The target is a DUF2750 domain-containing protein from Methylomonas, possibly represented here by only one of its domains. Its binding site combines β-strands and their adjoining loops with a helical surface, offering exposed backbone, nonpolar patches and several charged side chains.

Target sequence: MSDEDLLEYFMYRIVEMDEVWGLKESRQWILRVVDGHETLPVWPYRRYADEAAVGDWENMIGVAETLDFFMYQVLNKLTAQGVLVEIMPRKAAAGCLISPQRLFNFLEGMRESRDFVLDD

The binder is a nanobody, numbered sequentially along its chain rather than by an antibody convention.

Starting sequence: EVQLVESGGGLVQPGGSLRLSCAASGFTFSDYFMSWVRQAPGKGLEWIGRIFSPALTAYNPSLKSLVTISRDNSKNTLYLQMNSLRAEDTATYYCAKGSLVIGNVILANLEMDYWGQGTTVTVSS

A model of the two together, with the target as the first chain:
């Protein structure tokens, strides 16, 4: 999967499922540094988050948030803190890095298109 | 109670310099990344930079030549030095409590948002 394919797959799944998965310890989100950037790793399914909970993360717990909470609360806080979103890191491959503002804009546009189609 | 109070904003002429401060209380300041962010009228939030220590300091690449972030942990204070200010630097500037650092693990509480009320900088002739 290319980075564009990962991002598109992730966005479609979280809009469809109303779930965004991350890893937490004691109700706090796990972040990491990738190429000098603080990143928030996220996944569209519990299984992917669980598979990533290895090594330094082996005691971390997969937790889902709603899409609205992710878009309107989490992404705004990431913007304020200069934290990127890391889409679907896997055991053998890094995830796609995207700014939280760009991700918000893509998701907002995708939801508007979906809403118009469903209303038809 | 977490409190962040920005100060040092005001009216400044183009080409001028300004130093903003953020007084922090209610948490162990030295354990956290701290960030500066700004919002120009009618625009979205723009991240300026973050600091945990001199070795762990990062800037928005488009602003790096114009700003310097520092902190004094003994005074629980975060600073933003801005130079060569232009009209497009007119904005409300916010200080934000960032991620907690514990050893090699970085933790963020993304359900709660701790921002100051902001300090307004106006760059105008």
């Amino acid at each position: 999967m290319s980075d564009e394919d990962l991002l598109e797959y992730f966005m479609y799944r979280i809009v469809e499922m109303d779930e965004v998965w991350g890893l937490k310890e004691s109700r706090q989100w796990i972040l990491r540094v990738v190429d000098g950037h603080e990143t928030l790793p996220v996944w569209p399914y519990r299984r992917y988050a669980d598979e990533a909970a290895v090594g330094d993360w082996e005691n971390m717990i997969g937790v889902a948030e709603t899409l609205d909470f992710f878009m309107y609360q989490v992404l705004n806080k990431l913007t304020a803190q200069g934290v990127l979103v890391e889409i679907m890191p896997r055991k053998a491959a890094a995830g796609c890095l995207i700014s939280p503002q760009r991700l918000f804009n893509f998701l907002e546009g995708m939801r508007e298109s979906r809403d118009f189609v469903l209303d038809d | 109670e977490v409190q962040l109070v920005e100060s040092g904003g005001g009216l400044v002429q183009p080409g001028g310099s300004l130093r903003l401060s953020c007084a922090a209380s209610g948490f162990t300041f030295s354990d956290y990344f701290m960030s500066w962010v700004r919002q120009a009228p009618g625009k979205g939030l723009e991240w300026i930079g973050r600091i945990f220590s001199p070795a762990l300091t990062a800037y928005n690449p488009s602003l790096k030549s114009l700003v310097t972030i520092s902190r004094d942990n003994s005074k629980n204070t975060l600073y933003l030095q801005m130079n060569s200010l232009r009209a497009e630097d007119t904005a409300t500037y916010y200080c934000a409590k960032g991620s907690l650092v514990i050893g090699n693990v970085i933790l963020a509480n993304l359900e709660m948002d701790y921002w100051g009320q902001g300090t307004t900088v106006t760059v105008s002739s």

All structures and effects on binding come from computer modelling, not from measurement.

In the starting complex, the binder's CDR3 loop runs alongside a target strand, with Ile106 and Ala108 making backbone hydrogen bonds to target Leu31 and Trp29. Binder Leu110 rests against target Trp29, Leu40 and Leu78, while binder Phe33, Arg50 and Ser99 gather around target Glu38. Framework residues cover target Ala80 to Gly82. This nanobody is the first working design, and each round is compared with the working design of the moment.

Round 1 introduces S35Q, S99L and M112Q, which together are expected to reduce affinity greatly. Binder Ser35 and Met112 only graze target Gln81 and Lys77 beforehand, whereas Ser99 hydrogen-bonds to target Glu38. Leucine cannot make that bond, a plausible cost, but the variant has no reliable bound structure in which to check it. The starting design stays.

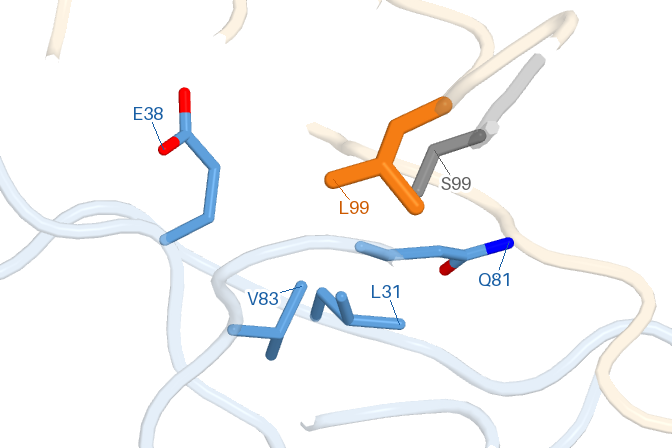
The S99L substitution, with the old side chain in gray, the new one in orange and target Leu31, Glu38, Gln81 and Val83 in blue. Only one of the repeated predictions is pictured each time, with dashes for its possible hydrogen bonds; the text follows the consensus of the predictions, so the two can differ.

In round 2, A58N, A108M and E111D are expected to enhance affinity greatly. In CDR2, Asn58 hydrogen-bonds to the backbone of target Gly36, where alanine had no steady contact. Met108 preserves the strand pairing and extends to target Lys77 and Gln81. Asp111 exchanges a salt bridge with target Lys24 for one with Arg27, giving up contact with Phe69 but escaping the like charge of Glu65. Binder Ser35, Arg50 and Lys97 also gain hydrogen bonds to target Gln81. The credit cannot be divided among the substitutions, and all three enter the working design.

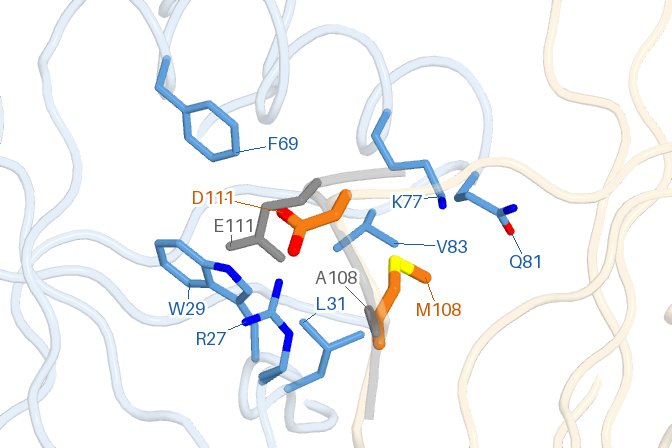
A108M and E111D among target Arg27, Trp29, Leu31, Phe69, Lys77 and Gln81.

Round 3 tests R50A alone and is expected to enhance affinity. The binder loses a salt bridge to target Glu38 and hydrogen bonds to the backbone of Gln81 and Gly82, and alanine makes no lasting contact in their place. Nearby, however, binder Leu56 now meets target Val33, and Asn58 adds packing and a hydrogen bond with target His37. Removing a bulky side chain that is costly to desolvate may let CDR2 settle against the target. Ala50 is carried forward.

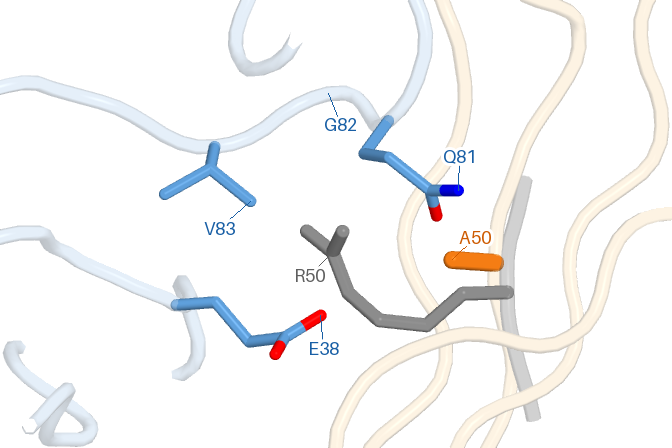
R50A beside target Glu38, Gln81, Gly82 and Val83.

Round 4 pairs S99T with D113L, and a large reduction in affinity is expected. Thr99 still hydrogen-bonds to target Glu38, though it brings an extra methyl group. Binder Asp113, which by now forms a salt bridge with target Lys77, gives way to a leucine lying against Gln81, and a backbone hydrogen bond to Lys77 shifts from binder Met112 to Leu110. Crowding at position 99 or loss of the polar partner for Lys77 could be responsible. Neither substitution is kept.

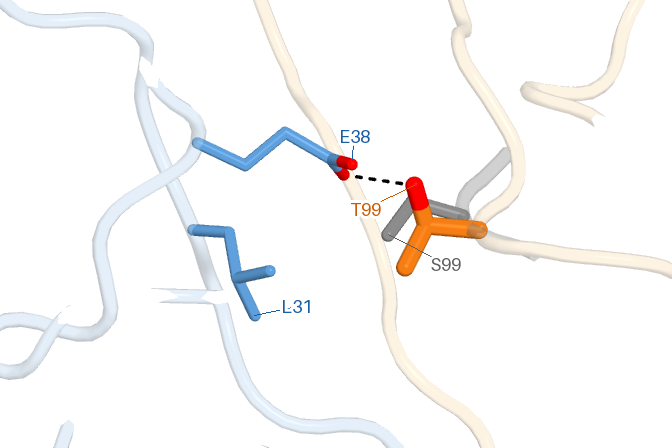
S99T with target Leu31 and Glu38.

With D113N alone, round 5 is expected to leave affinity about the same. The salt bridge to target Lys77 becomes a hydrogen bond, with some repacking elsewhere in CDR3. A neutral polar group thus seems sufficient, and loss of charge alone is unlikely to explain round 4. The working design retains Asp113.

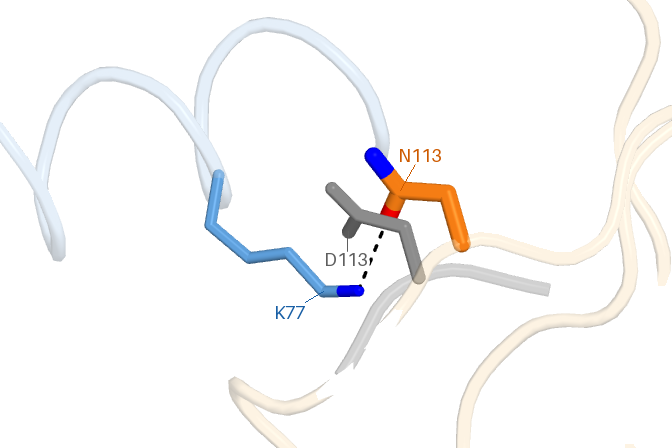
D113N next to target Lys77.

Round 6 combines N58H and I106V, which are expected to reduce affinity. His58 keeps the bond to the backbone of target Gly36 and still touches His37, but no longer hydrogen-bonds to it. Val106 maintains the pairing with target Leu31 but, being shorter, loses Arg32. Binder Leu56 also parts from target Val33. These small losses may add up, and the pair is set aside.

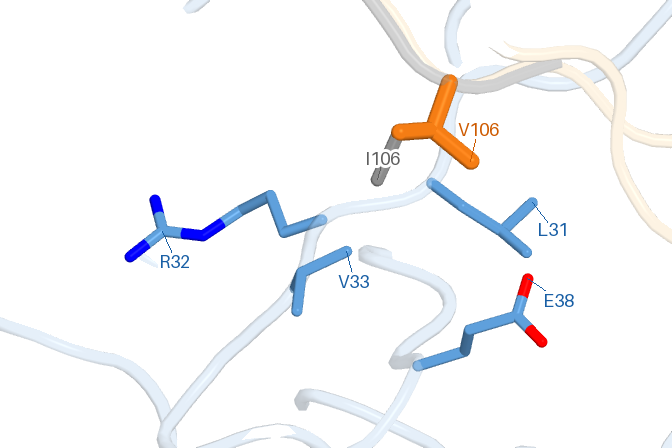
I106V with target Leu31, Arg32, Val33 and Glu38.

The substitutions of round 7, N58A, I106W and D113Y, are expected to reduce affinity sharply. No dependable complex emerges, so any explanation rests on the earlier contacts. Alanine cannot supply the side-chain hydrogen bonds of Asn58, tyrosine cannot form a salt bridge with target Lys77, and tryptophan may be too large for the paired strand. The working design is unchanged.

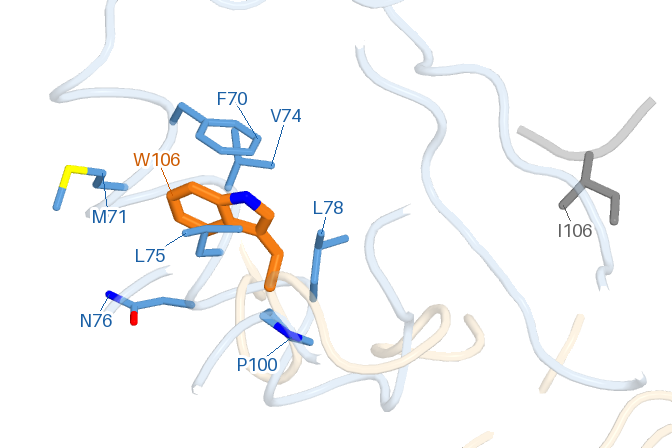
I106W, with the variant laid onto the earlier design's pose and target Phe70, Met71, Val74, Leu75 and Leu78 drawn.

Round 8 brings S99R, N104E and I106L, and affinity is expected to fall steeply. The variant cannot be placed with confidence. Binder Asn104 had hydrogen-bonded to target Asp56, which a glutamate could repel. Arginine complements target Glu38 in charge but may not fit where serine does, and leucine alters the shape presented to target Leu31 and Arg32. None is adopted.

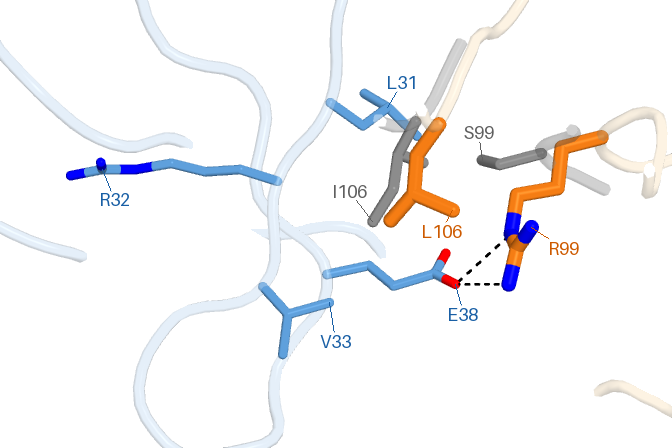
I106L and S99R near target Leu31, Arg32, Val33 and Glu38.

In round 9, M108A and N109D are expected to have little effect on affinity. Ala108 keeps the backbone bond to target Trp29 and the contact with Leu31, but no longer reaches Lys77 or Gln81. Asp109 only brushes target Lys77, to which Asn109 had made a backbone hydrogen bond. Meanwhile binder Leu110 gains contact with target Leu40 and Leu78, perhaps in compensation. Methionine appears dispensable in this setting, which cautions against crediting it with round 2. Met108 and Asn109 remain in the working design.

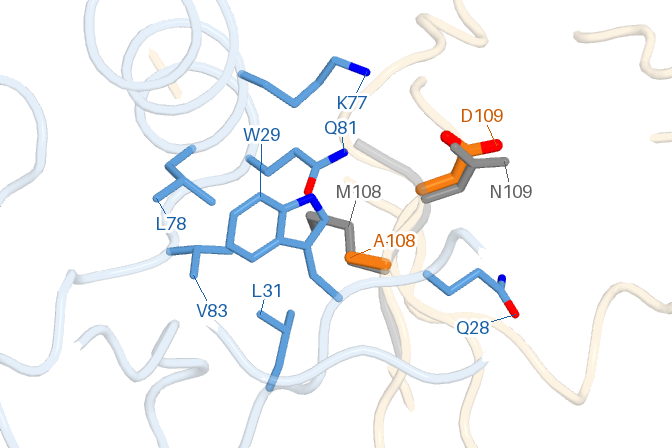
M108A and N109D with target Gln28, Trp29, Leu31, Lys77, Leu78 and Gln81.

Round 10, with S99N and L107D, is expected to reduce affinity greatly. Binder Leu107 had lain against target Gln28 and Ile30, and a carboxylate is a poor partner for the nonpolar isoleucine. Asparagine is polar but larger than Ser99. With the bound arrangement uncertain, both explanations remain inferences, and both substitutions are dropped.

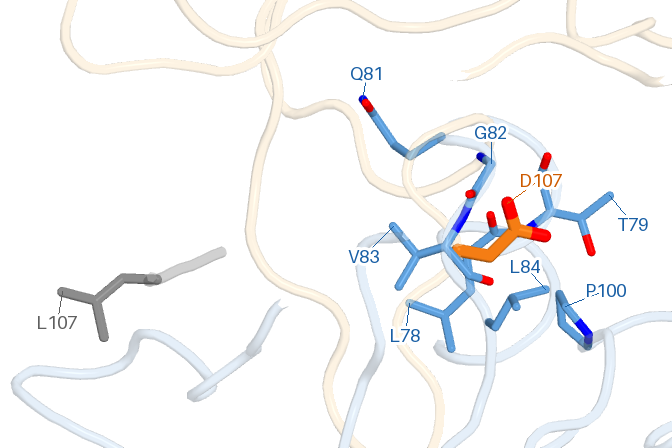
L107D, with the variant superimposed on the earlier design's pose and target Leu78, Thr79, Gln81, Gly82 and Val83 drawn.

For N104Q and L110Q in round 11, a large loss of affinity is expected. The model settles on no clear binding geometry. In the working design, Leu110 sits against target Trp29, Val74 and Lys77, a largely nonpolar setting where an amide would probably shed water with little return. Lengthening binder residue 104 might also disturb its bond to target Asp56. The variant is discarded.

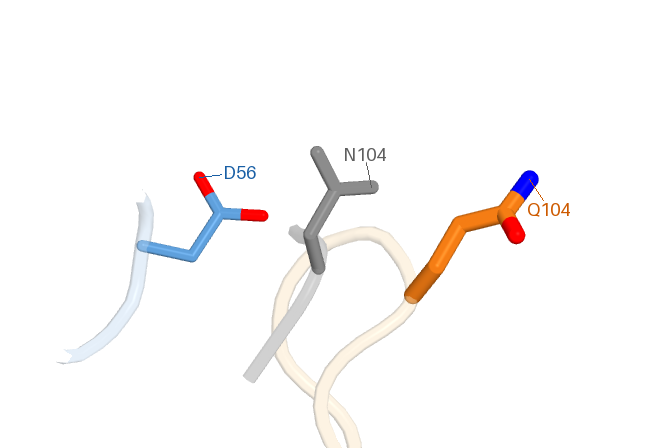
N104Q and target Asp56, with the variant overlaid on the earlier design's pose.

Round 12 introduces S35T and N58L, which are expected to enhance affinity. In CDR1, Thr35 preserves the hydrogen bond to target Gln81 and adds packing against it. Leu58 gives up the hydrogen bonds of asparagine and lies against target Gly36 and His37, suggesting that surface fit can serve this loop in place of polar bonding. Elsewhere, binder Leu110 gains target Leu40, while binder Leu56 leaves target Val33 and binder Asn104 loses its hydrogen bond to target Asp56. Both substitutions join the working design, their separate contributions unresolved.

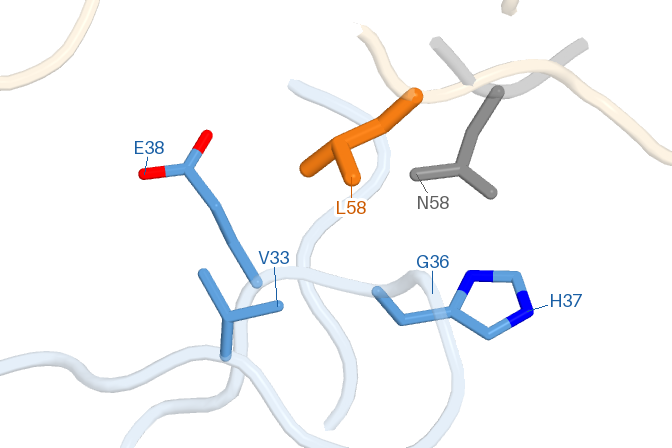
N58L beside target Val33, Gly36, His37 and Glu38.

In round 13, S99Y and L100N are expected to reduce affinity severely. Binder Leu100 has only marginal contact with target Gln28, so suspicion falls on fitting an aromatic ring where Ser99 meets target Glu38. No trustworthy complex is available to confirm this, and Leu100 could matter to the shape of the loop. The pair is not retained.

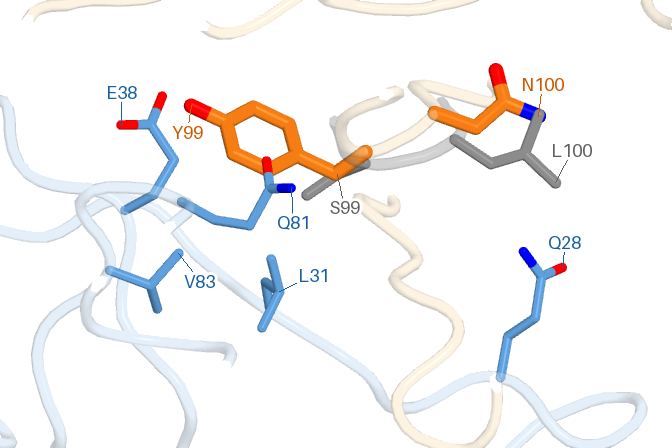
S99Y and L100N with target Gln28, Leu31, Glu38, Gln81 and Val83.

Round 14 changes the same positions with S99I and L100K, and a large reduction in affinity is again expected. Isoleucine has no hydroxyl to offer target Glu38, and lysine puts a charge where leucine had skimmed target Gln28. The binder's placement is too uncertain to distinguish these effects, and the working design stands.

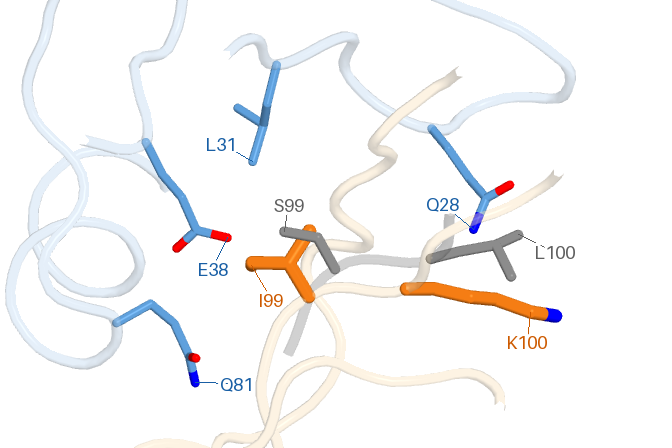
S99I and L100K with target Gln28, Leu31, Glu38 and Gln81.

Round 15 combines S99M and N109Q, which are expected to reduce affinity greatly. Gln109 keeps the backbone hydrogen bond to target Lys77, while Met99 replaces the hydrogen bond to target Glu38 with packing against Leu31 and Glu38. Binder Leu58 also trades contact with target His37 for Glu38. A likely cost is covering a carboxylate while withdrawing its polar partner. Neither substitution is carried forward.

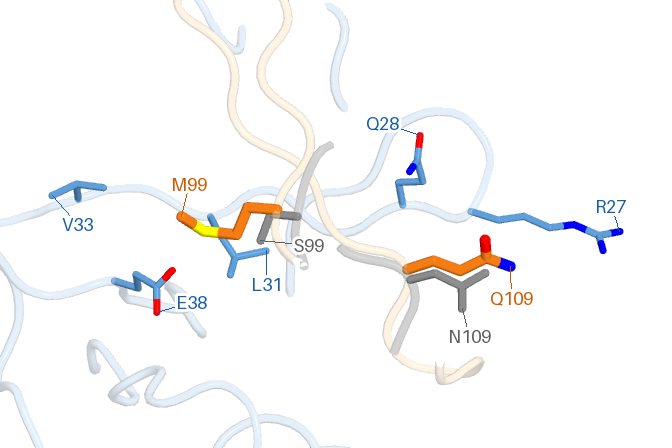
S99M and N109Q among target Arg27, Gln28, Leu31, Val33 and Glu38.

The best design overall is that of round 12, which differs from the start by S35T, R50A, A58L, A108M and E111D. Its interface is modelled with confidence, and its predicted affinity is far higher than that of the starting nanobody.

Final sequence: EVQLVESGGGLVQPGGSLRLSCAASGFTFSDYFMTWVRQAPGKGLEWIGAIFSPALTLYNPSLKSLVTISRDNSKNTLYLQMNSLRAEDTATYYCAKGSLVIGNVILMNLDMDYWGQGTTVTVSS

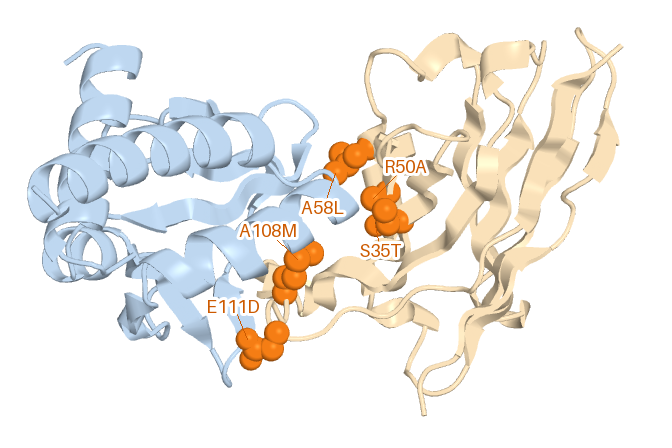
The final complex, with the target in pale blue, the binder in pale orange and the side chains that differ from the start as orange spheres.

Against this target, the predictions favor a CDR3 that pairs through the backbone of positions 106 and 108 with target Leu31 and Trp29, and that presents nonpolar side chains at Ile106, Leu107 and Leu110. Position 108 appears to accept methionine or alanine. Around this core, the favored binder offers Asp111 to target Arg27, aspartate or asparagine at 113 to target Lys77, and a small hydroxyl-bearing residue at 35 to target Gln81, with framework Trp47 and Trp115 covering the end of the helix. In CDR2, alanine is preferred to arginine at 50, and leucine or asparagine at 58 suits target Gly36 and His37.

The predictions also favor keeping binder Ser99 opposite target Glu38. Every larger replacement tried accompanies a large predicted loss, although none is tested alone. With the same reservation, they argue against polar or charged residues at binder positions 100, 107 and 110, replacing Ile106, placing leucine or tyrosine at 113, and bringing an acidic side chain up to target Asp56.